# A nanobody against a Bacillota transposase

Target, a transposase from Bacillota or possibly one domain of it: MAKYSPEFKLHVVNEYLQGTLGYRLLAKKYQMSSPSPIKDWVRQYDQNGKSGLEPKENQGYTGEFKLNVLNSMKAPGASYSQTAIHFGISETGTIANWNAILLKEGGRGII

Starting nanobody (VHH, 126 residues): QVQLQESGGGLVQAGGSLTLSCAVSGLTLSRSIIGWFRQAPGKEREFVAAINGDIDSTYYTDSVKGRFTISRDNAKNTVFLQMNSLKPEDTAVYYCAAIGRGRTLRVRDAGSYGYWGQGTQVTVSS

Structure prediction before any mutation:
Amino acid sequence: MAKYSPEFKLHVVNEYLQGTLGYRLLAKKYQMSSPSPIKDWVRQYDQNGKSGLEPKENQGYTGEFKLNVLNSMKAPGASYSQTAIHFGISETGTIANWNAILLKEGGRGII
Amino acid sequence: QVQLQESGGGLVQAGGSLTLSCAVSGLTLSRSIIGWFRQAPGKEREFVAAINGDIDSTYYTDSVKGRFTISRDNAKNTVFLQMNSLKPEDTAVYYCAAIGRGRTLRVRDAGSYGYWGQGTQVTVSS
């Protein structure tokens, strides 16, 4: 579920960067039940910048790239983990999601 | 390898202006947070200003707001600090720095910065 927009996540992350509030006080300020999402967003931002706060399907992967990744999965001995490493994909669940969409909707669902 | 090199320091009279430059190599400014710190003799290094190139946010310590402006030129991979209405208490060595990975992501905290320039002296006379 997309509970928070990328714009909201970025706003909170930028406020954290300014250094005036820690995770708990930021969570309290925004009426969140836990600081854990904010910690995750800061880590994602540190790793990938603002693009790391986008939904997984929007993190700069073209339909052509997704199909190339899925085609490589046809090779004997391929795994989601090794394929993610080879193509520079940060989470193996991303490829699994693309494959599930391909099986359900065909190529149109991936592009 | 990341390198930062400051330039533009010097002697200036109170009320005057000076522009500092920070030439950056090994980092792309549009994905980087670059800050300026200063250290006066006998004092701790203190935060002056920073720019987050990813989101175009700028940050300033209170004592320089309205007088100093931080900016960047992505084509030259250079960050600038325009210092106007200079005061004798602005006298310090000014350092440019870049935030390092795996550190506290706090733009005002020197501990968040993993790469530092050599510094440039700014002296403001009465």

The site comprises a helical stretch of the target from Leu10 to Gln18, the following loop around Gly19 and Leu21, and a second helical region from Val42 to Lys50. The nanobody's CDR2 lies against target Leu10, Asn14, Gln18, Tyr45 and Lys50. CDR3 meets Tyr16, Leu17, Gln18, the loop, Val42 and Asp46, while CDR1 contributes Ile33, against target Leu17. Numbering runs sequentially along each chain and follows no antibody scheme.

All structures and effects described here come from computation, not experiment. Each candidate carries mutations in the nanobody and is compared with the parent, the best design up to that point.

## R101K/R108D

With R101K/R108D, the model finds binding about as likely as for the starting design. Lys101 hydrogen-bonds to the backbone of target Gln47, where Arg101 only grazed Asp46. Asp108 gives up the arginine's packing and backbone hydrogen bond at target Gln18, and just brushes Gln18 and Gly19. Gain and loss may cancel, or neither may matter much. The parent stays.

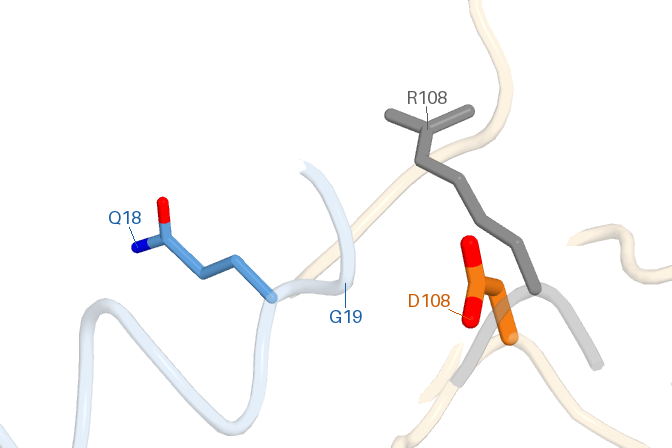
R108D beside target Gln18 and Gly19, with the old side chain in gray, the new one in orange and target residues in blue. Here and below, any dashes link polar atoms that lie close in one sampled model; the text goes by what most predictions agree on, which may be fewer bonds.

## R108Q

R108Q leaves the predicted likelihood of binding essentially unchanged and is not kept. Glutamine reproduces neither the hydrogen bond nor the packing of Arg108, making only glancing contact with target Leu17 and Gln18. With no second mutation to compensate, this suggests that the arginine's contacts are dispensable.

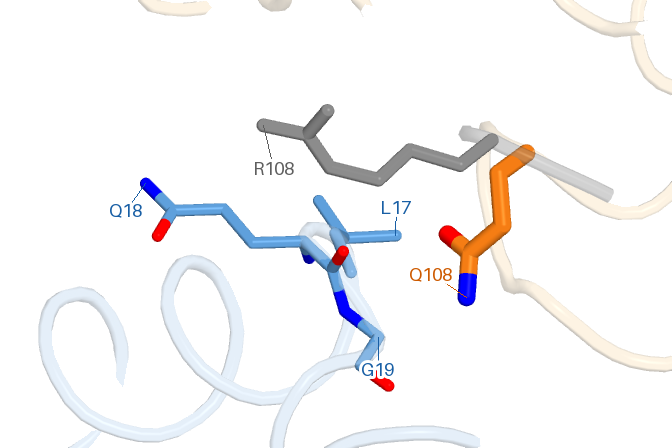
R108Q with target Leu17, Gln18 and Gly19.

## L105F

The L105F candidate is less likely to bind, by the model, and is discarded. In the parent, Leu105 of CDR3 nestles against target Leu17, Val42 and Asp46, bridging the two helical regions. With phenylalanine, no reliable binding arrangement emerges. A larger, rigid ring plausibly fits poorly in the space that leucine fills.

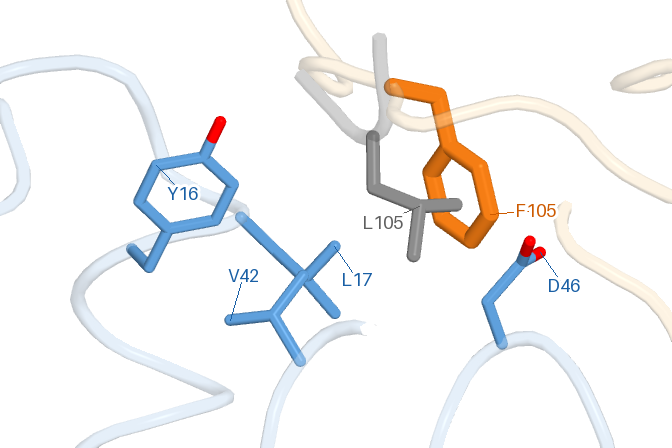
L105F among target Tyr16, Leu17, Val42 and Asp46.

## R101Q/L105F

Combining R101Q with L105F makes binding far less likely in the model. Again the nanobody cannot be placed with confidence. The drop exceeds that of L105F alone, so Gln101 may add a cost in this background, although the faint contact of Arg101 with target Asp46 hardly explains one. Neither mutation is retained.

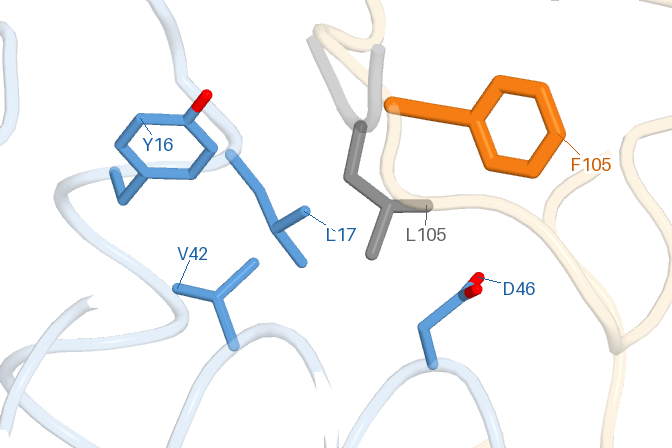
The L105F mutation of this pair, with target Tyr16, Leu17, Val42 and Asp46.

## R106L

R106L lowers the modelled chance of binding and is rejected. Arg106 packs against target Tyr16 and Gly19 and hydrogen-bonds to the backbone of Gly19 and Leu21. Leucine keeps only the Tyr16 contact, and the nanobody's Ile33 also loses its packing on target Leu17. Backbone carbonyls exposed in a loop are natural partners for arginine's guanidinium group, and a hydrocarbon side chain has nothing to donate to them.

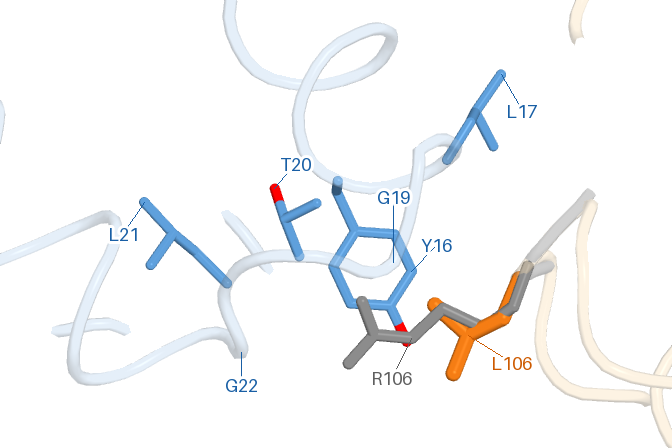
R106L beside target Tyr16, Leu17 and the stretch from Gly19 to Gly22.

## R31L/V107G

By the model, R31L/V107G is much less likely to bind. It yields no dependable complex, and the parent stands. Arg31 in CDR1 has no consistent target contact, whereas Val107 packs against target Leu17 and pairs with it through a backbone hydrogen bond. Glycine removes that packing and may loosen the loop. It is the more obvious suspect, but the two mutations are not tested apart.

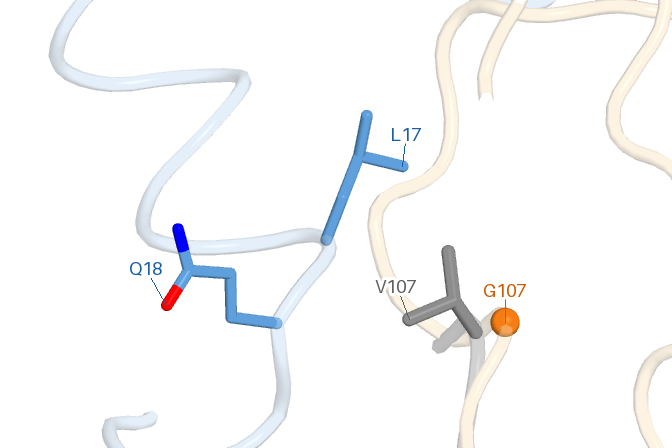
V107G laid onto the parent's pose, with target Leu17 and Gln18.

## A110E

Binding is predicted to be about equally likely with A110E. Neither alanine nor glutamate makes lasting contact with the target, so the added charge probably has little to act on. Ala110 stays.

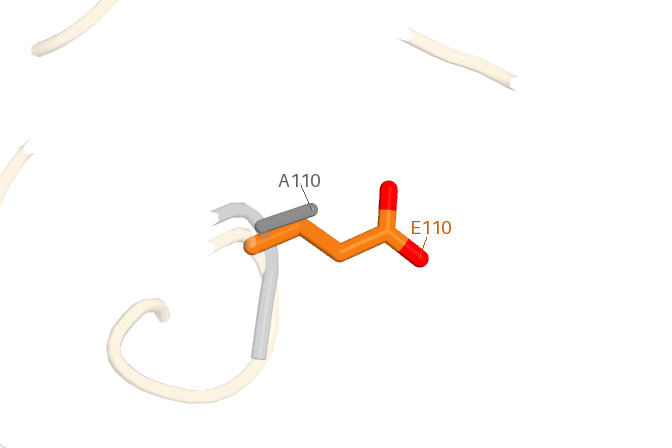
A110E, with no target residue near enough to be drawn.

## Y59L

The Y59L candidate is more likely to bind, by the model, and becomes the parent. Tyr59 in CDR2 hydrogen-bonded to target Asn14 and packed against Gln18; leucine keeps only the packing. Elsewhere, the nanobody's Arg106 shifts its packing from target Gly19 to Thr20, and Ile33 no longer rests on Leu17. The smaller side chain may let the interface settle more favorably, outweighing the lost hydrogen bond.

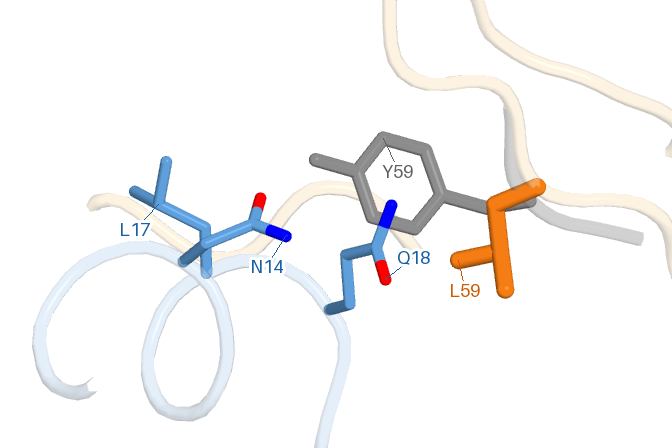
Y59L with target Asn14, Leu17 and Gln18.

## T58L

Adding T58L makes no appreciable difference to the predicted chance of binding. Thr58 only skims target Gln18, while Leu58 forms a hydrogen bond to it. That bond uses the nanobody's backbone, so it needs no particular side chain. The mutation is not carried forward.

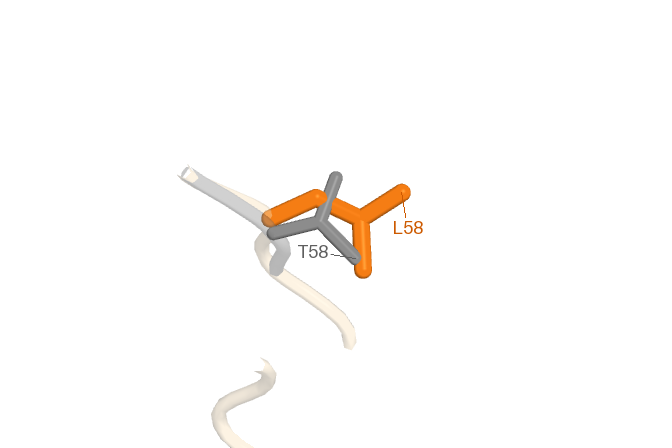
T58L, with no target residue within drawing range.

## R101T

The model rates R101T about as likely to bind as the parent, which is retained. In this parent, Arg101 hydrogen-bonds to the backbone of target Gln47. The short threonine loses that bond and only grazes Asp46, suggesting that the bond contributes little.

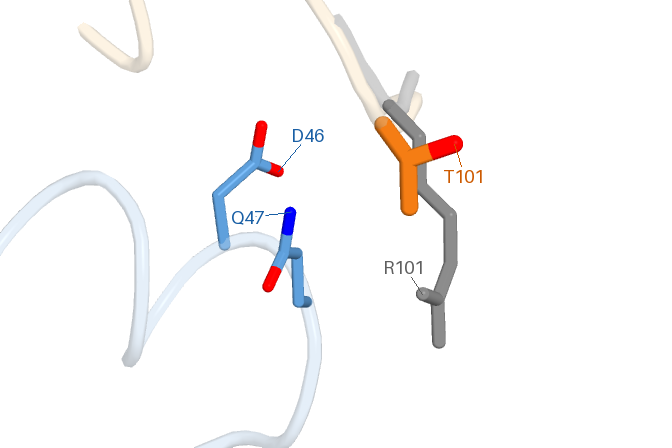
R101T near target Asp46 and Gln47.

## R106V

R106V sharply reduces the modelled likelihood of binding and is dropped. The parent's Arg106 now hydrogen-bonds to the backbone of target Tyr16, Gly19, Thr20 and Leu21, and packs against Tyr16 and Thr20. Valine offers only packing on Gly19. Like leucine, it lacks both the reach and the donor groups that this loop appears to need.

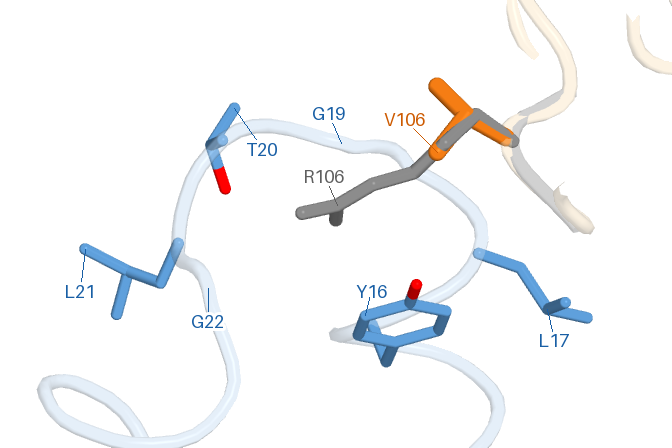
R106V facing target Tyr16, Leu17 and Gly19 through Gly22.

## N52G/S57A

With N52G/S57A, binding becomes far less likely by the model, and no convincing pose is found. In the parent, Asn52 hydrogen-bonds to target Tyr45, and Ser57 to Gln18. The mutations strip both polar groups from CDR2, which could explain the decline, but their separate shares are unknown. Both are set aside.

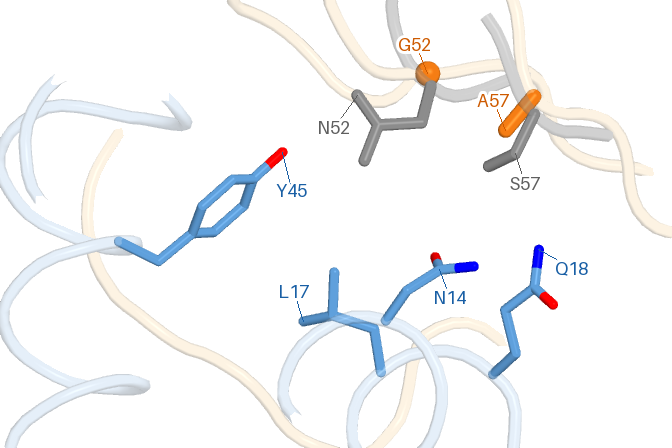
N52G/S57A laid onto the parent's pose, with target Asn14, Leu17, Gln18 and Tyr45.

## D54I/G100Y

D54I/G100Y is predicted to be much less likely to bind and is not adopted. The model cannot settle on a complex. Asp54 packs against target Tyr45 and Lys50 and hydrogen-bonds to Tyr45 and the Lys50 backbone, bonds that an isoleucine side chain cannot make. Gly100 lies just within touch of target Asp46, where a tyrosine might crowd CDR3. Either change could be responsible.

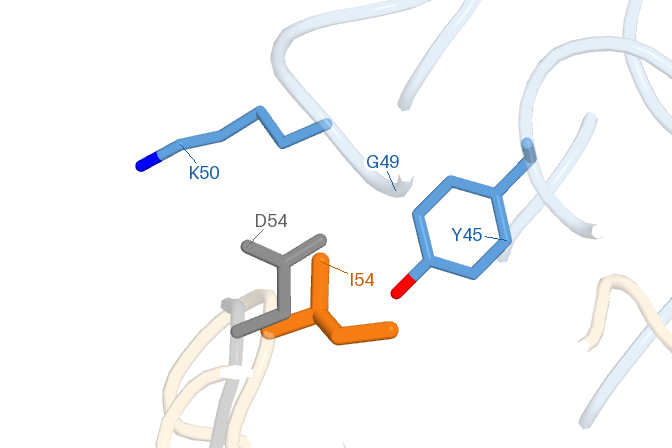
D54I laid onto the parent's pose, with target Tyr45, Gly49 and Lys50.

## R31D/L59I

For R31D/L59I, the computed chance of binding falls steeply, so the parent stays. Ile59 packs against target Gln18 as leucine did, and Asp31 loses only the arginine's faint contact with target Asn48. These contacts do not explain so large an effect. Charge reversal at 31 and the branching of isoleucine close to the backbone are both possible causes.

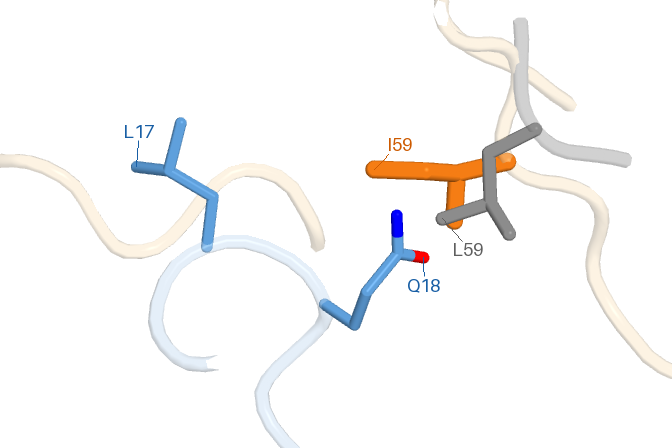
L59I beside target Leu17 and Gln18.

## R106M

The R106M candidate is far less likely to bind, by the model, and is rejected. Methionine is long and flexible like arginine, yet no trustworthy pose results. Together with leucine and valine, it suggests that length and packing cannot replace the hydrogen bonds from Arg106 to the target's backbone.

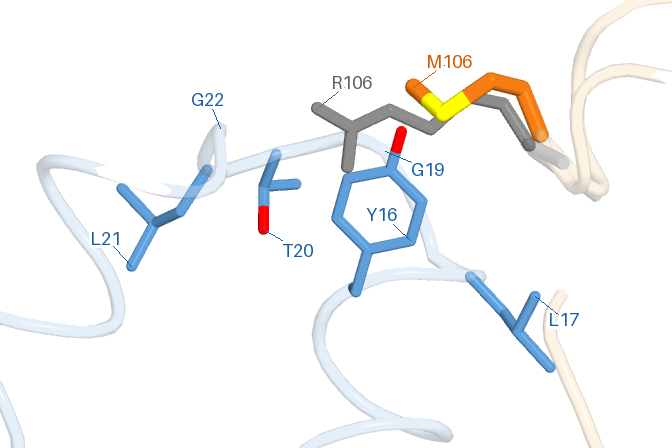
R106M with target Tyr16, Leu17 and Gly19 through Gly22.

## R31N/S57L

The model gives R31N/S57L a much lower chance of binding, and neither mutation is kept. Leu57 loses the serine's hydrogen bond to target Gln18 and merely brushes Asn14 and Gln18, while Asn31 makes no stable contact. The nanobody's Asn52 gains a hydrogen bond to target Asn14, but Arg106 stops packing on Thr20. A nonpolar group may sit poorly between the two target amides, although the change at 31 could also contribute.

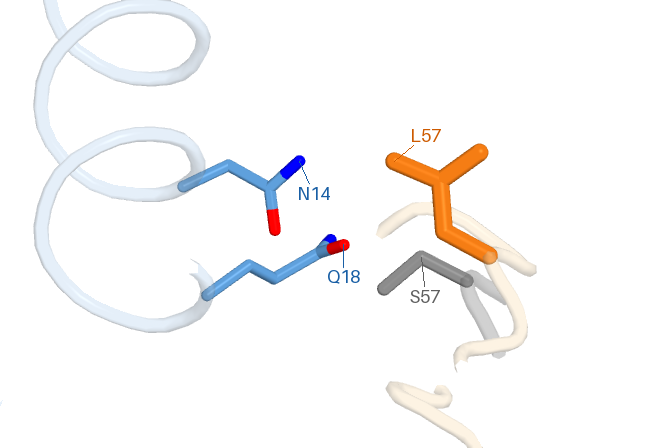
S57L with target Asn14 and Gln18.

## L59Q

L59Q makes binding less likely in the model, so Leu59 remains. Glutamine keeps the packing on target Gln18 and adds a hydrogen bond to it, and the backbone of the nanobody's Thr104 gains a bond to target Tyr16. The contacts alone would suggest an improvement. One possibility is that a polar side chain here, like the original tyrosine, pays more for shedding water than its hydrogen bond returns.

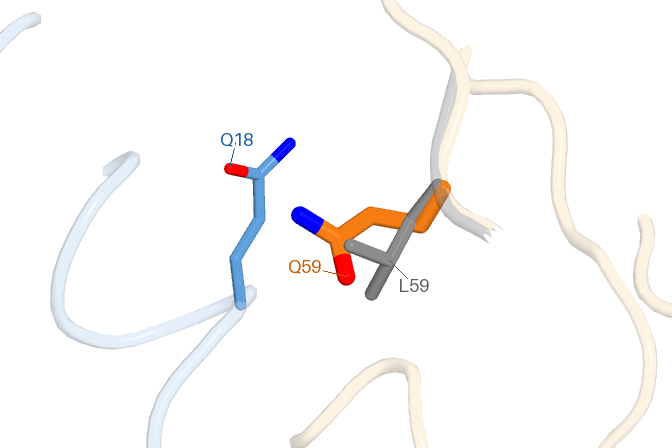
L59Q beside target Gln18, with the parent laid onto the new pose.

## S57N/G114A

By the model, S57N/G114A is more likely to bind, and it becomes the parent. Where Ser57 hydrogen-bonded only to target Gln18, asparagine bridges Asn14 and Gln18; its amide can both donate and accept, which suits these partners. The nanobody's Ile55 also gains packing on target Tyr45, and the Thr104 backbone bonds to Tyr16. Position 114 has no persistent target contact before or after. Asn57 thus offers the more direct explanation, but Ala114 could help by shaping CDR3.

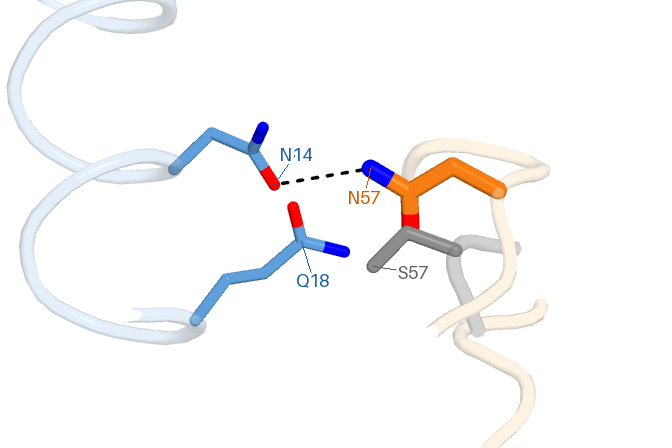
S57N with target Asn14 and Gln18.

## R103I/R108L

R103I/R108L leaves the modelled chance of binding roughly where it was and is not retained. Ile103 loses the arginine's slight contact with target Asp46. Leu108 trades a hydrogen bond to the Gln18 backbone for light contact with target Leu17, Gln18 and Thr20. The nanobody's Arg101 gains a bond to the target's Gln47 backbone, while Thr104 loses its bond to Tyr16. Neither replaced arginine appears essential.

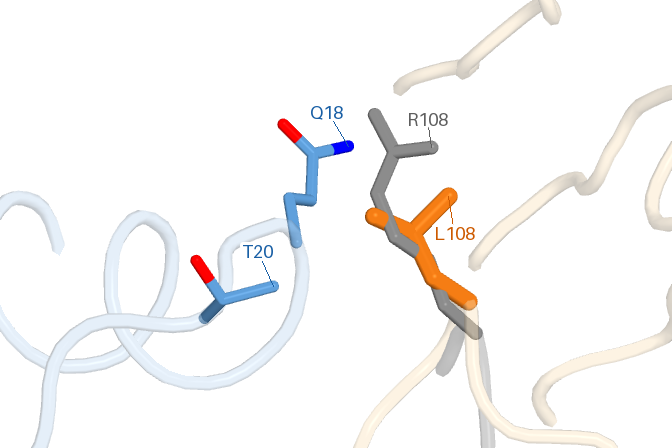
R108L near target Gln18 and Thr20.

## The resulting design

The best design carries S57N/Y59L/G114A. By the model it is far more likely to bind than the starting nanobody, though its interface is predicted with only moderate confidence.

Its sequence: QVQLQESGGGLVQAGGSLTLSCAVSGLTLSRSIIGWFRQAPGKEREFVAAINGDIDNTLYTDSVKGRFTISRDNAKNTVFLQMNSLKPEDTAVYYCAAIGRGRTLRVRDAGSYAYWGQGTQVTVSS

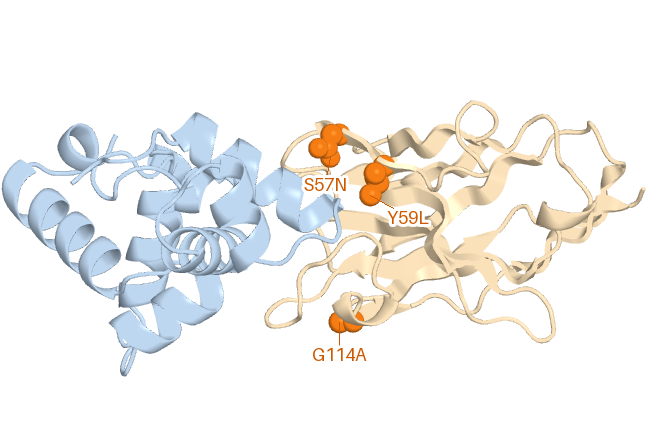
The final complex, with the target in pale blue, the nanobody in pale orange and side chains that differ from the start as orange spheres.

## What the target wants from a binder

In CDR3, the predictions favor arginine at 106, donating hydrogen bonds to the target's backbone at Tyr16 and from Gly19 to Leu21. They prefer leucine to phenylalanine at 105, against target Leu17 and Asp46. Val107, which pairs with and packs against Leu17, looks worth preserving.

In CDR2, they favor leucine at 59 against target Gln18, and a compact polar side chain, asparagine, at 57 between Asn14 and Gln18. Asn52 and Asp54 supply hydrogen bonds to target Tyr45, with Asp54 also engaging Lys50 and Ile55 packing alongside. The evidence for 52, 54, 57 and 107 comes only from paired mutations, and Ile55 is untested.

The predictions disfavor nonpolar residues at 106, an aromatic ring at 105, tyrosine or glutamine at 59, and combinations that strip CDR2 of its polar groups at 52, 54 or 57. Arg31 merits caution, since every candidate that changes it fares badly, though always alongside another mutation. Positions 58, 101, 103, 108 and 110 accept substitutions with little predicted effect, and an extra hydrogen bond does not by itself make binding more likely in the model.